The target is a bacterial RNA polymerase ECF-type sigma factor.

Target sequence: MITEDSRLLKGMKEEDNASFKAVYDKYAKALFFYAHNIIKDRAVCEDIIQEVFISLWSKRKSNTITSLKPYLFQAVKYQIFNHFRNNKFSKEDLTRLNIIDVSMNVSQKLEYSELDQIIRDYVAKLPKRCRHIFVLSRYQHKSNKEIAEELEISVQAVKNQISKALAFLRSNLQLEDAVFLCLVLLH

Starting minibinder sequence: SSAEEELEAAKQKLLQAQLRFVNLYNRIREENGGDAPIKDFPEEQRQELQEALQAVIEKAEEEFQAKDD

This is the structural model for those sequences.
Amino acid sequence: MITEDSRLLKGMKEEDNASFKAVYDKYAKALFFYAHNIIKDRAVCEDIIQEVFISLWSKRKSNTITSLKPYLFQAVKYQIFNHFRNNKFSKEDLTRLNIIDVSMNVSQKLEYSELDQIIRDYVAKLPKRCRHIFVLSRYQHKSNKEIAEELEISVQAVKNQISKALAFLRSNLQLEDAVFLCLVLLH
Amino acid sequence: SSAEEELEAAKQKLLQAQLRFVNLYNRIREENGGDAPIKDFPEEQRQELQEALQAVIEKAEEEFQAKDD
Repeated sequence: MITEDSRLLKGMKEEDNASFKAVYDKYAKALFFYAHNIIKDRAVCEDIIQEVFISLWSKRKSNTITSLKPYLFQAVKYQIFNHFRNNKFSKEDLTRLNIIDVSMNVSQKLEYSELDQIIRDYVAKLPKRCRHIFVLSRYQHKSNKEIAEELEISVQAVKNQISKALAFLRSNLQLEDAVFLCLVLLH
Repeated sequence: SSAEEELEAAKQKLLQAQLRFVNLYNRIREENGGDAPIKDFPEEQRQELQEALQAVIEKAEEEFQAKDD
């Protein structure tokens, strides 16, 4: 049986731009999310993703790719290491790489292409009132003062909502979900 | 400033707690054969994981609270 990815690889070898766009549409978001969990610089991550897809297209006829998803994630990982070689990076960047690599190895069922959705699903379990503030703080990196100004509430109200979010997660997630909670808090 | 130093220290403590948790989980998983679900881990090892996870949550609270400006 021919998989969707096998068909897309063949189409790219035949210079079908629609097949290349389909690969990009299928994987670019998950690849970006993976890189961004390691390198907290959106522009660097966008450049890495762009380079991976430029290289994929450039080598479309000469490559020996048999499995598209593992290839793409390894290519992104290679570009992350190349970025580290060419630039100074913090101990935090290396620690994030370690946390993600260990978590993916331990889970056996956690795939990088599913990581973004899994995190979104855990965040969606938060009560609506505190979820918005949690997202602004954790994923948009806004200070408590910036959130308070944006939402026209006090800084203490922001802090109280964040405490409620963490209390909810502590009370409602099982140990079996702990790796995912750790990944949610990694941002 | 002192507030910025406190935030940076809180970020480091959270990251170290997360690293400690995942390394502990990986060690315990390997000690249990690599394929066993967490529910099958010995109770003492499950308790270690619970305590490490609680530490992650506590450090997350501290980091969020320090993000005042």

All structures and binding effects here are computed rather than measured, so read each as a prediction.

The first variant carries p.Asp68Glu, and predicted binding weakens relative to the starting design, which remains the baseline (the best design so far). In the binder's C-terminal tail, Asp68 hydrogen-bonds to target Asn144, pairs backbones with Lys145 and forms a salt bridge with Lys159. Glutamate keeps only the salt bridge, and binder Lys67 loses a hydrogen bond to target Ser137. The extra methylene probably spoils the tail's fit despite the unchanged charge.

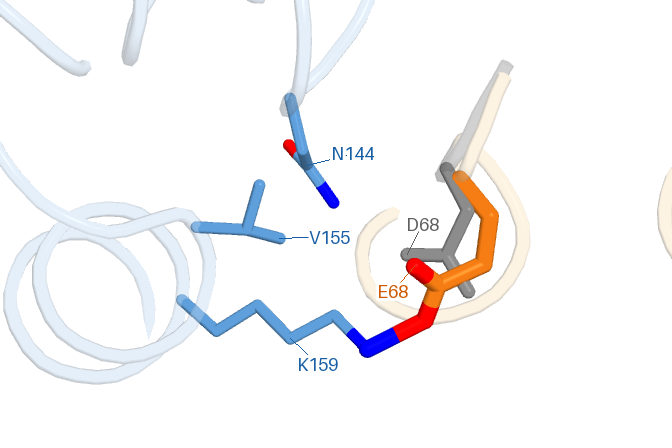
The p.Asp68Glu site, with the old side chain in gray, the new one in orange, and target Asn144, Val155 and Lys159 in blue. Only one of the repeated predictions is pictured each time, with dashes for its possible hydrogen bonds; the discussion ignores those that don't recur across predictions.

It would seem that p.Gln18Pro with p.Phe64Glu leaves predicted affinity far lower. Binder Gln18 originally contacts target Cys182, while binder Phe64 nestles among target Phe134, Ser137, Arg138, Ile162 and Leu166. The variant cannot be placed reliably on the target. Proline may disrupt helix 1, and glutamate on helix 2 brings charge to a largely nonpolar pocket, but their effects cannot be separated.

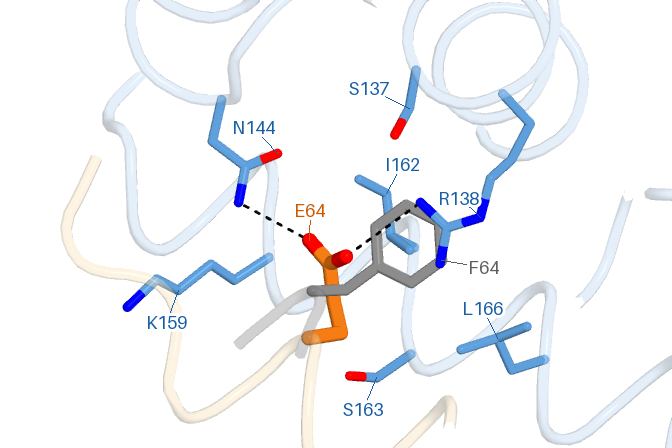
The p.Phe64Glu site, with target Ser137, Arg138, Ile162 and Leu166.

Here's what p.Asp68Asn does to this binder: it keeps modeled affinity about the same, so the baseline stands. Asparagine hydrogen-bonds to target Asn144 and Lys159, giving up the salt bridge and the backbone pairing with Lys145. Set beside the glutamate result, this suggests that side-chain length and the Asn144 bond matter more than negative charge.

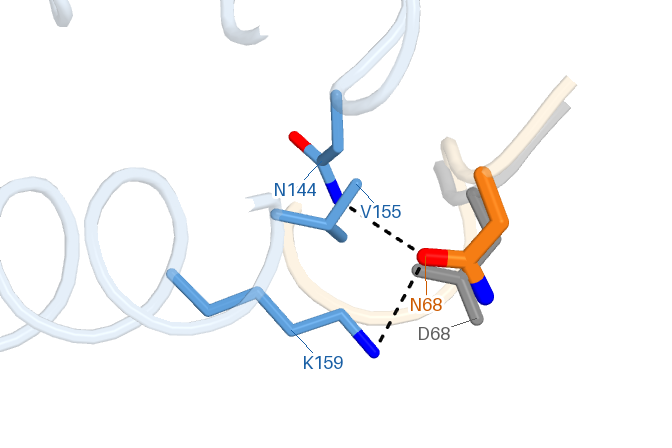
The p.Asp68Asn site, with target Asn144, Val155 and Lys159.

With p.Gln18Ser, the binder is predicted to rank above the baseline, and the substitution is carried forward. Serine still rests against target Cys182 but lacks glutamine's hydrogen bond to its backbone. Nearby on helix 1, binder Leu14 now meets target Leu185 and Leu186, and binder Leu15 also reaches Leu186. The smaller residue may let these leucines close together, outweighing the contacts lost from binder Gln12 to target Glu92 and from binder Tyr25 to target Val179.

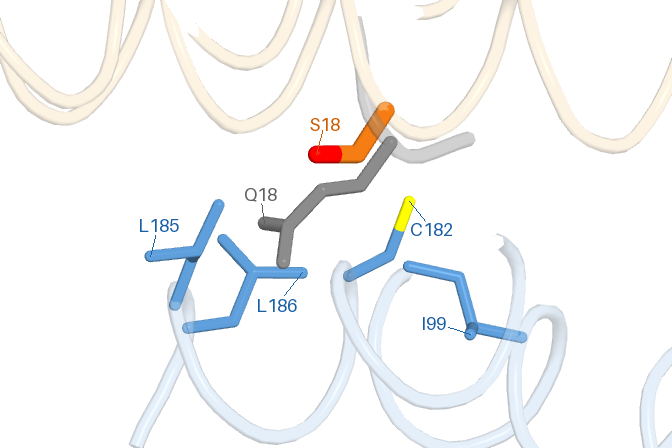
The p.Gln18Ser site, with target Ile99, Cys182, Leu185 and Leu186.

Checked in silico, p.Gln65Trp looks like an upgrade, and it joins the baseline. Near the end of helix 2, tryptophan preserves glutamine's packing against target Lys159 and its hydrogen bond to Ser163. It adds a bond to the Lys159 backbone and another from its own backbone to target Asn144. Binder Gln50 and Leu53 also gain contacts with target Arg170, and binder Tyr25 regains target Val179. A broad ring that can still donate a hydrogen bond may seat the helix better.

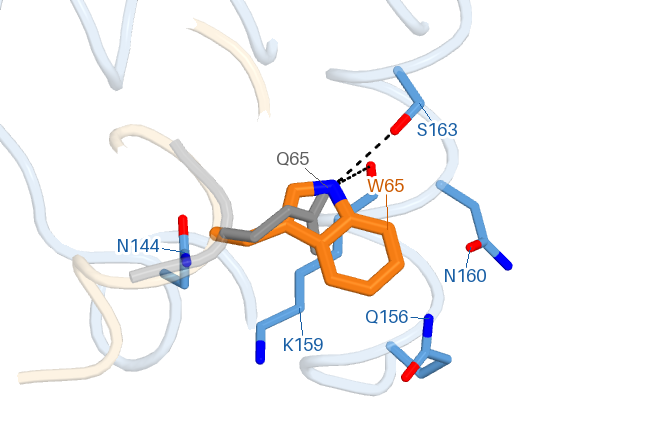
The p.Gln65Trp site, with target Asn144, Lys159 and Ser163.

The p.Arg46Phe variant is predicted to underperform the baseline by a wide margin. Arg46, on binder helix 2, only grazes target Leu175, yet phenylalanine leaves no dependable binding arrangement. That faint contact does not explain the loss. In the starting design Arg46 forms a salt bridge with target Glu176, so positive charge may be useful here.

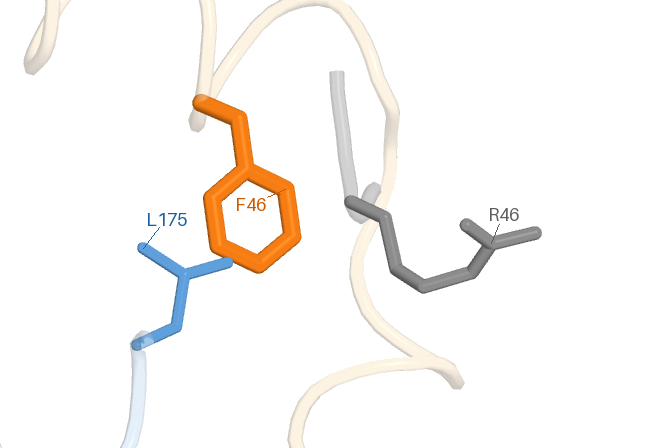
An overlay of p.Arg46Phe beside target Leu175.

For p.Tyr25Leu, the computed binding call is about unchanged, and the baseline keeps tyrosine. From helix 1, the ring spans target Val102, Val106 and Val179, whereas leucine reaches only Val106. Binder Lys39 meanwhile gains a backbone hydrogen bond to target Glu176. Either that bond compensates or the ring's wider coverage contributes little.

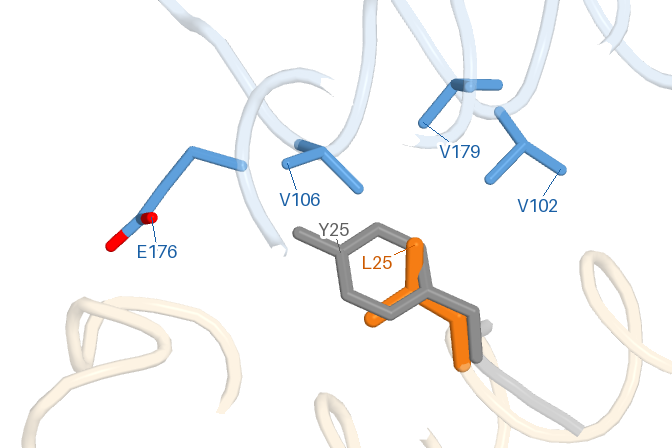
The p.Tyr25Leu site, with target Val102, Val106, Glu176 and Val179.

It would seem that p.Lys67Thr leaves modeled affinity much lower. In the binder's tail, Lys67 hydrogen-bonds to both the backbone and side chain of target Ser137 and pairs backbones with Asn144. Threonine makes only a hydrogen bond to Asn144, and binder Gln50 and Leu53 lose their contacts with target Arg170. Lysine's long reach appears to be worth more than any repulsion from nearby target Arg138.

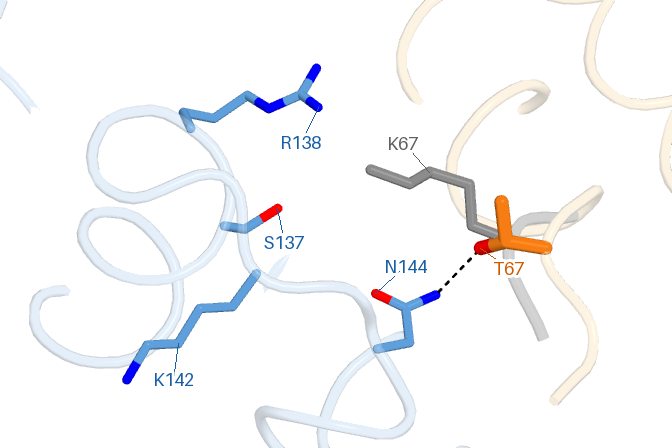
The p.Lys67Thr site, with target Ser137, Arg138, Lys142 and Asn144.

Here's what p.Leu15Asn and p.Asp68Phe do together: they sharply lower predicted affinity. In the baseline, Leu15 on helix 1 lies against target Lys91, Glu92 and Thr95, while Asp68 ties the tail to target Asn144, Lys145 and Lys159. No trustworthy complex emerges for the variant. Losing either the nonpolar packing or the short polar side chain could be responsible.

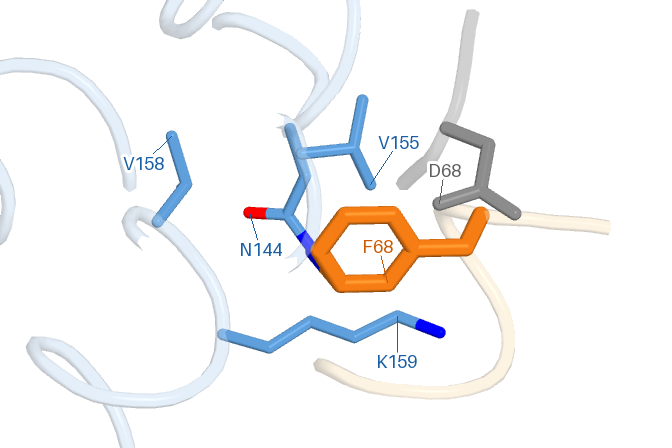
The p.Asp68Phe site, with target Asn144, Val155, Val158 and Lys159.

With p.Leu14Tyr, the binder is expected to rank below the baseline. Tyrosine keeps leucine's contacts from helix 1 to target Leu185 and Leu186 and adds hydrogen bonds to the backbones of Cys182 and Leu186. Elsewhere, however, binder Tyr25 and Arg29 part from target Val179 and Val106 respectively, and binder Gln50 loses its backbone bond to target Arg170. Accommodating the larger ring may cost more along the interface than it gains locally.

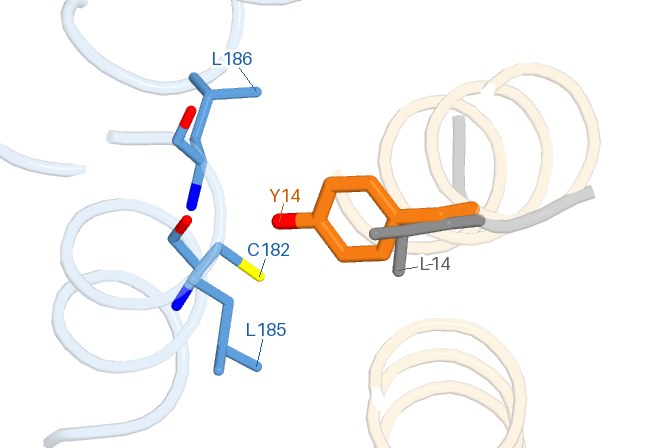
The p.Leu14Tyr site, with target Cys182, Leu185 and Leu186.

Checked in silico, p.Gln50Tyr with p.Ile57Tyr looks like a wash, and neither is kept. Both sit on binder helix 2. Tyr50 still touches target Leu175 but drops glutamine's hydrogen bonds to Arg170. Tyr57 extends isoleucine's contact with target Arg170 to Leu166, Leu169 and Leu181. The added packing may offset the lost polar bonds, though neither substitution is tested alone.

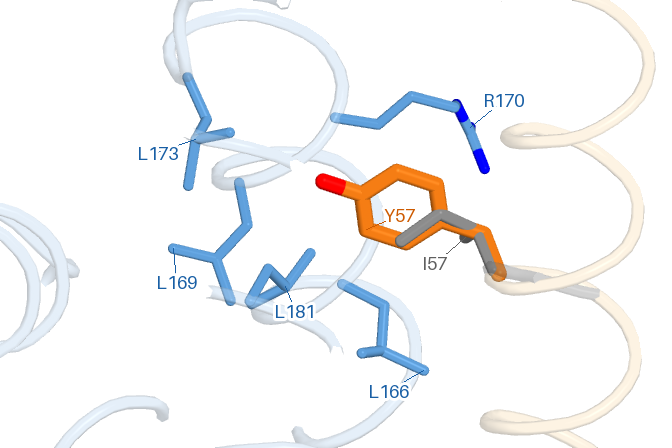
The p.Ile57Tyr site, with target Leu166, Leu169, Arg170 and Leu181.

The substitution set p.Leu15Asp and p.Asp68Trp is predicted to underperform the baseline badly. Binder Asp15 touches target Lys91 but loses Glu92 and Thr95. Binder Trp68 trades aspartate's hydrogen bonds and salt bridge for packing against target Ser143, Asn144 and Ile162, and the whole binder shifts. As in the earlier variant at these positions, a polar residue at 15 plus an aromatic at 68 seems a poor match, with each one's share unknown.

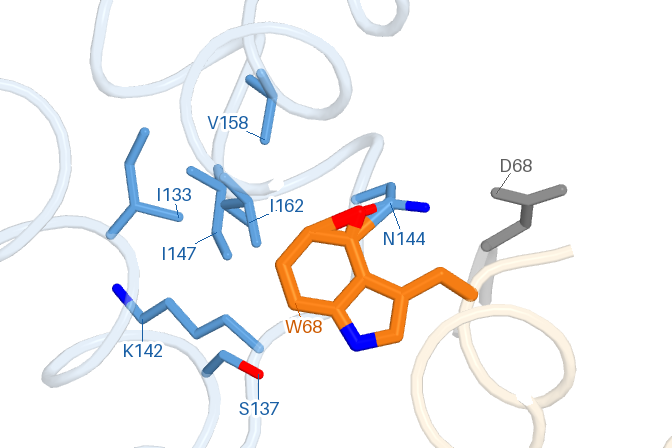
The p.Asp68Trp site, with target Ser137, Asn144, Val158 and Ile162.

For p.Tyr25Met with p.Gln50Glu, predicted binding improves on the baseline, and both substitutions are carried forward. Binder Met25 leaves the target valines that tyrosine covers and rests on target Leu175. Binder Glu50 keeps glutamine's contact with Leu175 and its backbone bond to target Arg170, while the side-chain hydrogen bond to Arg170 becomes a salt bridge. The charge pairing and the flexible nonpolar methionine are both plausible contributors, but neither is isolated.

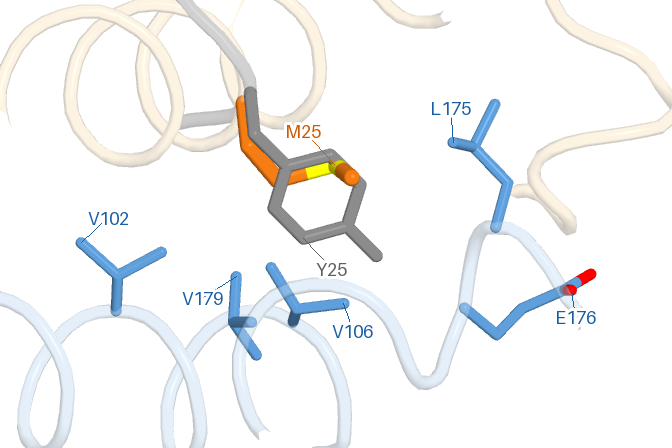
The p.Tyr25Met site, with target Val102, Val106, Leu175 and Val179.

It would seem that p.Val22Thr leaves computed affinity far lower. Val22 on binder helix 1 fits against target Ile99 and Val102, and threonine retains only Val102. The binder repositions, gaining salt bridges to target Lys91 and Glu92 but losing packing against Leu186 and Ala178. The two side chains are similar in size, so the likely cause is a hydroxyl facing a nonpolar patch.

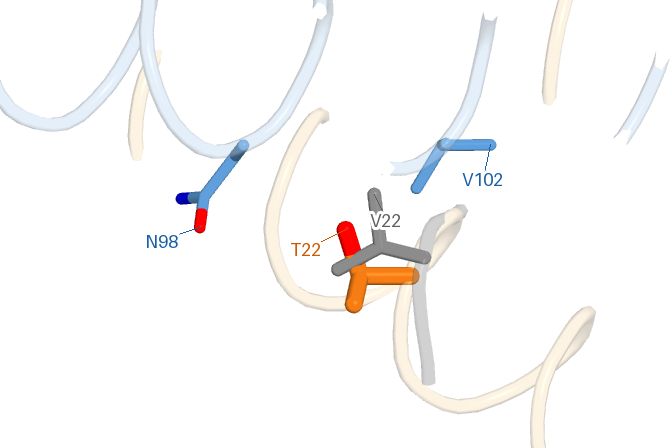
An overlay of p.Val22Thr beside target Asn98 and Val102.

Here's what p.Arg29Ile and p.Ile57His do to this binder: they greatly lower expected affinity. On helix 1, Arg29 lies against target Val106, whereas isoleucine finds no lasting contact. On helix 2, histidine only brushes target Arg170, which the original isoleucine packs against. The binder moves on the target, perhaps because both helices lose support at once.

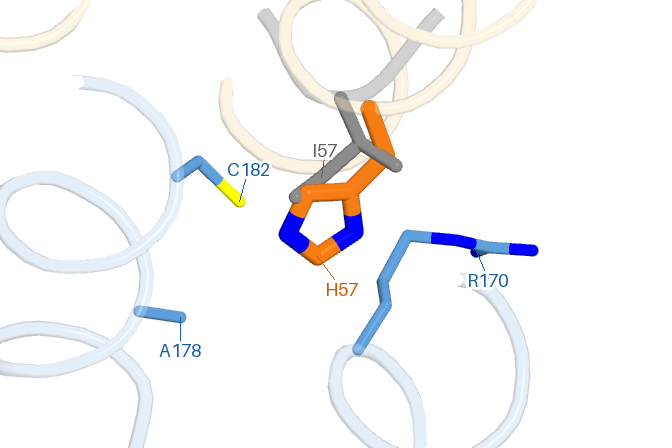
An overlay of p.Ile57His beside target Arg170, Ala178 and Cys182.

With p.Ile38Arg, the binder is predicted to rank far below the baseline. Ile38, in the loop between the binder's helices, sits against target Leu175 and Glu176. With arginine, the bound position is too uncertain to interpret. Although arginine could in principle pair with Glu176, compact nonpolar cover for Leu175 seems to matter more.

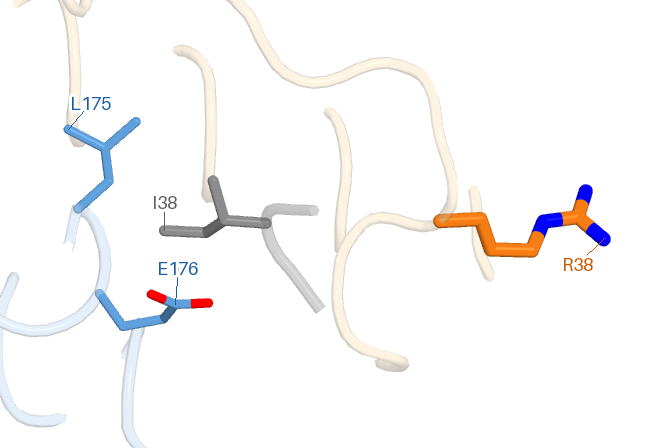
An overlay of p.Ile38Arg beside target Leu175 and Glu176.

The best design overall carries p.Gln18Ser, p.Tyr25Met, p.Gln50Glu and p.Gln65Trp. It is predicted to bind far better than the starting design, and its interface is modeled with confidence.

Final sequence: SSAEEELEAAKQKLLQASLRFVNLMNRIREENGGDAPIKDFPEEQRQELEEALQAVIEKAEEEFWAKDD

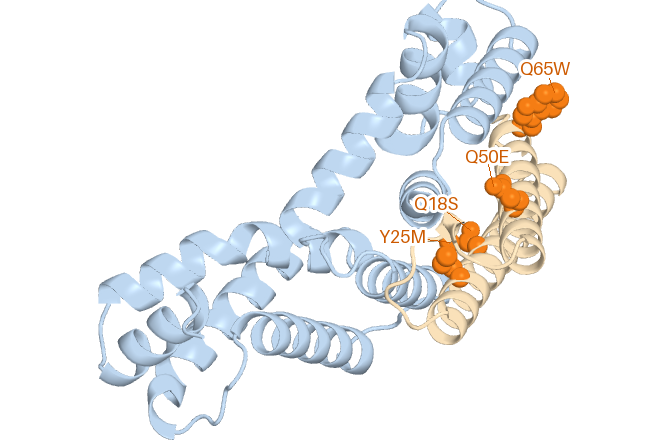
The whole final complex, with the target in pale blue, the binder in pale orange and the side chains that differ from the start as orange spheres.

Against this target, the predictions favor a largely nonpolar face on helix 1 and the following loop. Binder Leu14 and Leu15 meet target Leu186, binder Val22 meets target Ile99 and Val102, and binder Phe21, Met25 and Ile38 gather around target Leu175. A small serine suits binder position 18, while position 25 accepts several hydrophobic side chains.

On helix 2 and the tail, they favor aromatic packing supported by well-placed polar groups. Binder Phe64 fills the pocket around target Phe134 and Ile162, binder Trp65 lies on target Lys159, and binder Glu50, introduced together with Met25, pairs with target Arg170. The tail does best with a long lysine at 67 reaching target Ser137 and a short aspartate or asparagine at 68 bonding to target Asn144.

The predictions disfavor polar or charged replacements at binder positions 22 and 38, tyrosine at 14, phenylalanine at 46, threonine at 67 and glutamate at 68. On the evidence of paired substitutions only, they also argue against proline at 18 with charge at 64, a polar residue at 15 with an aromatic at 68, and isoleucine at 29 with histidine at 57.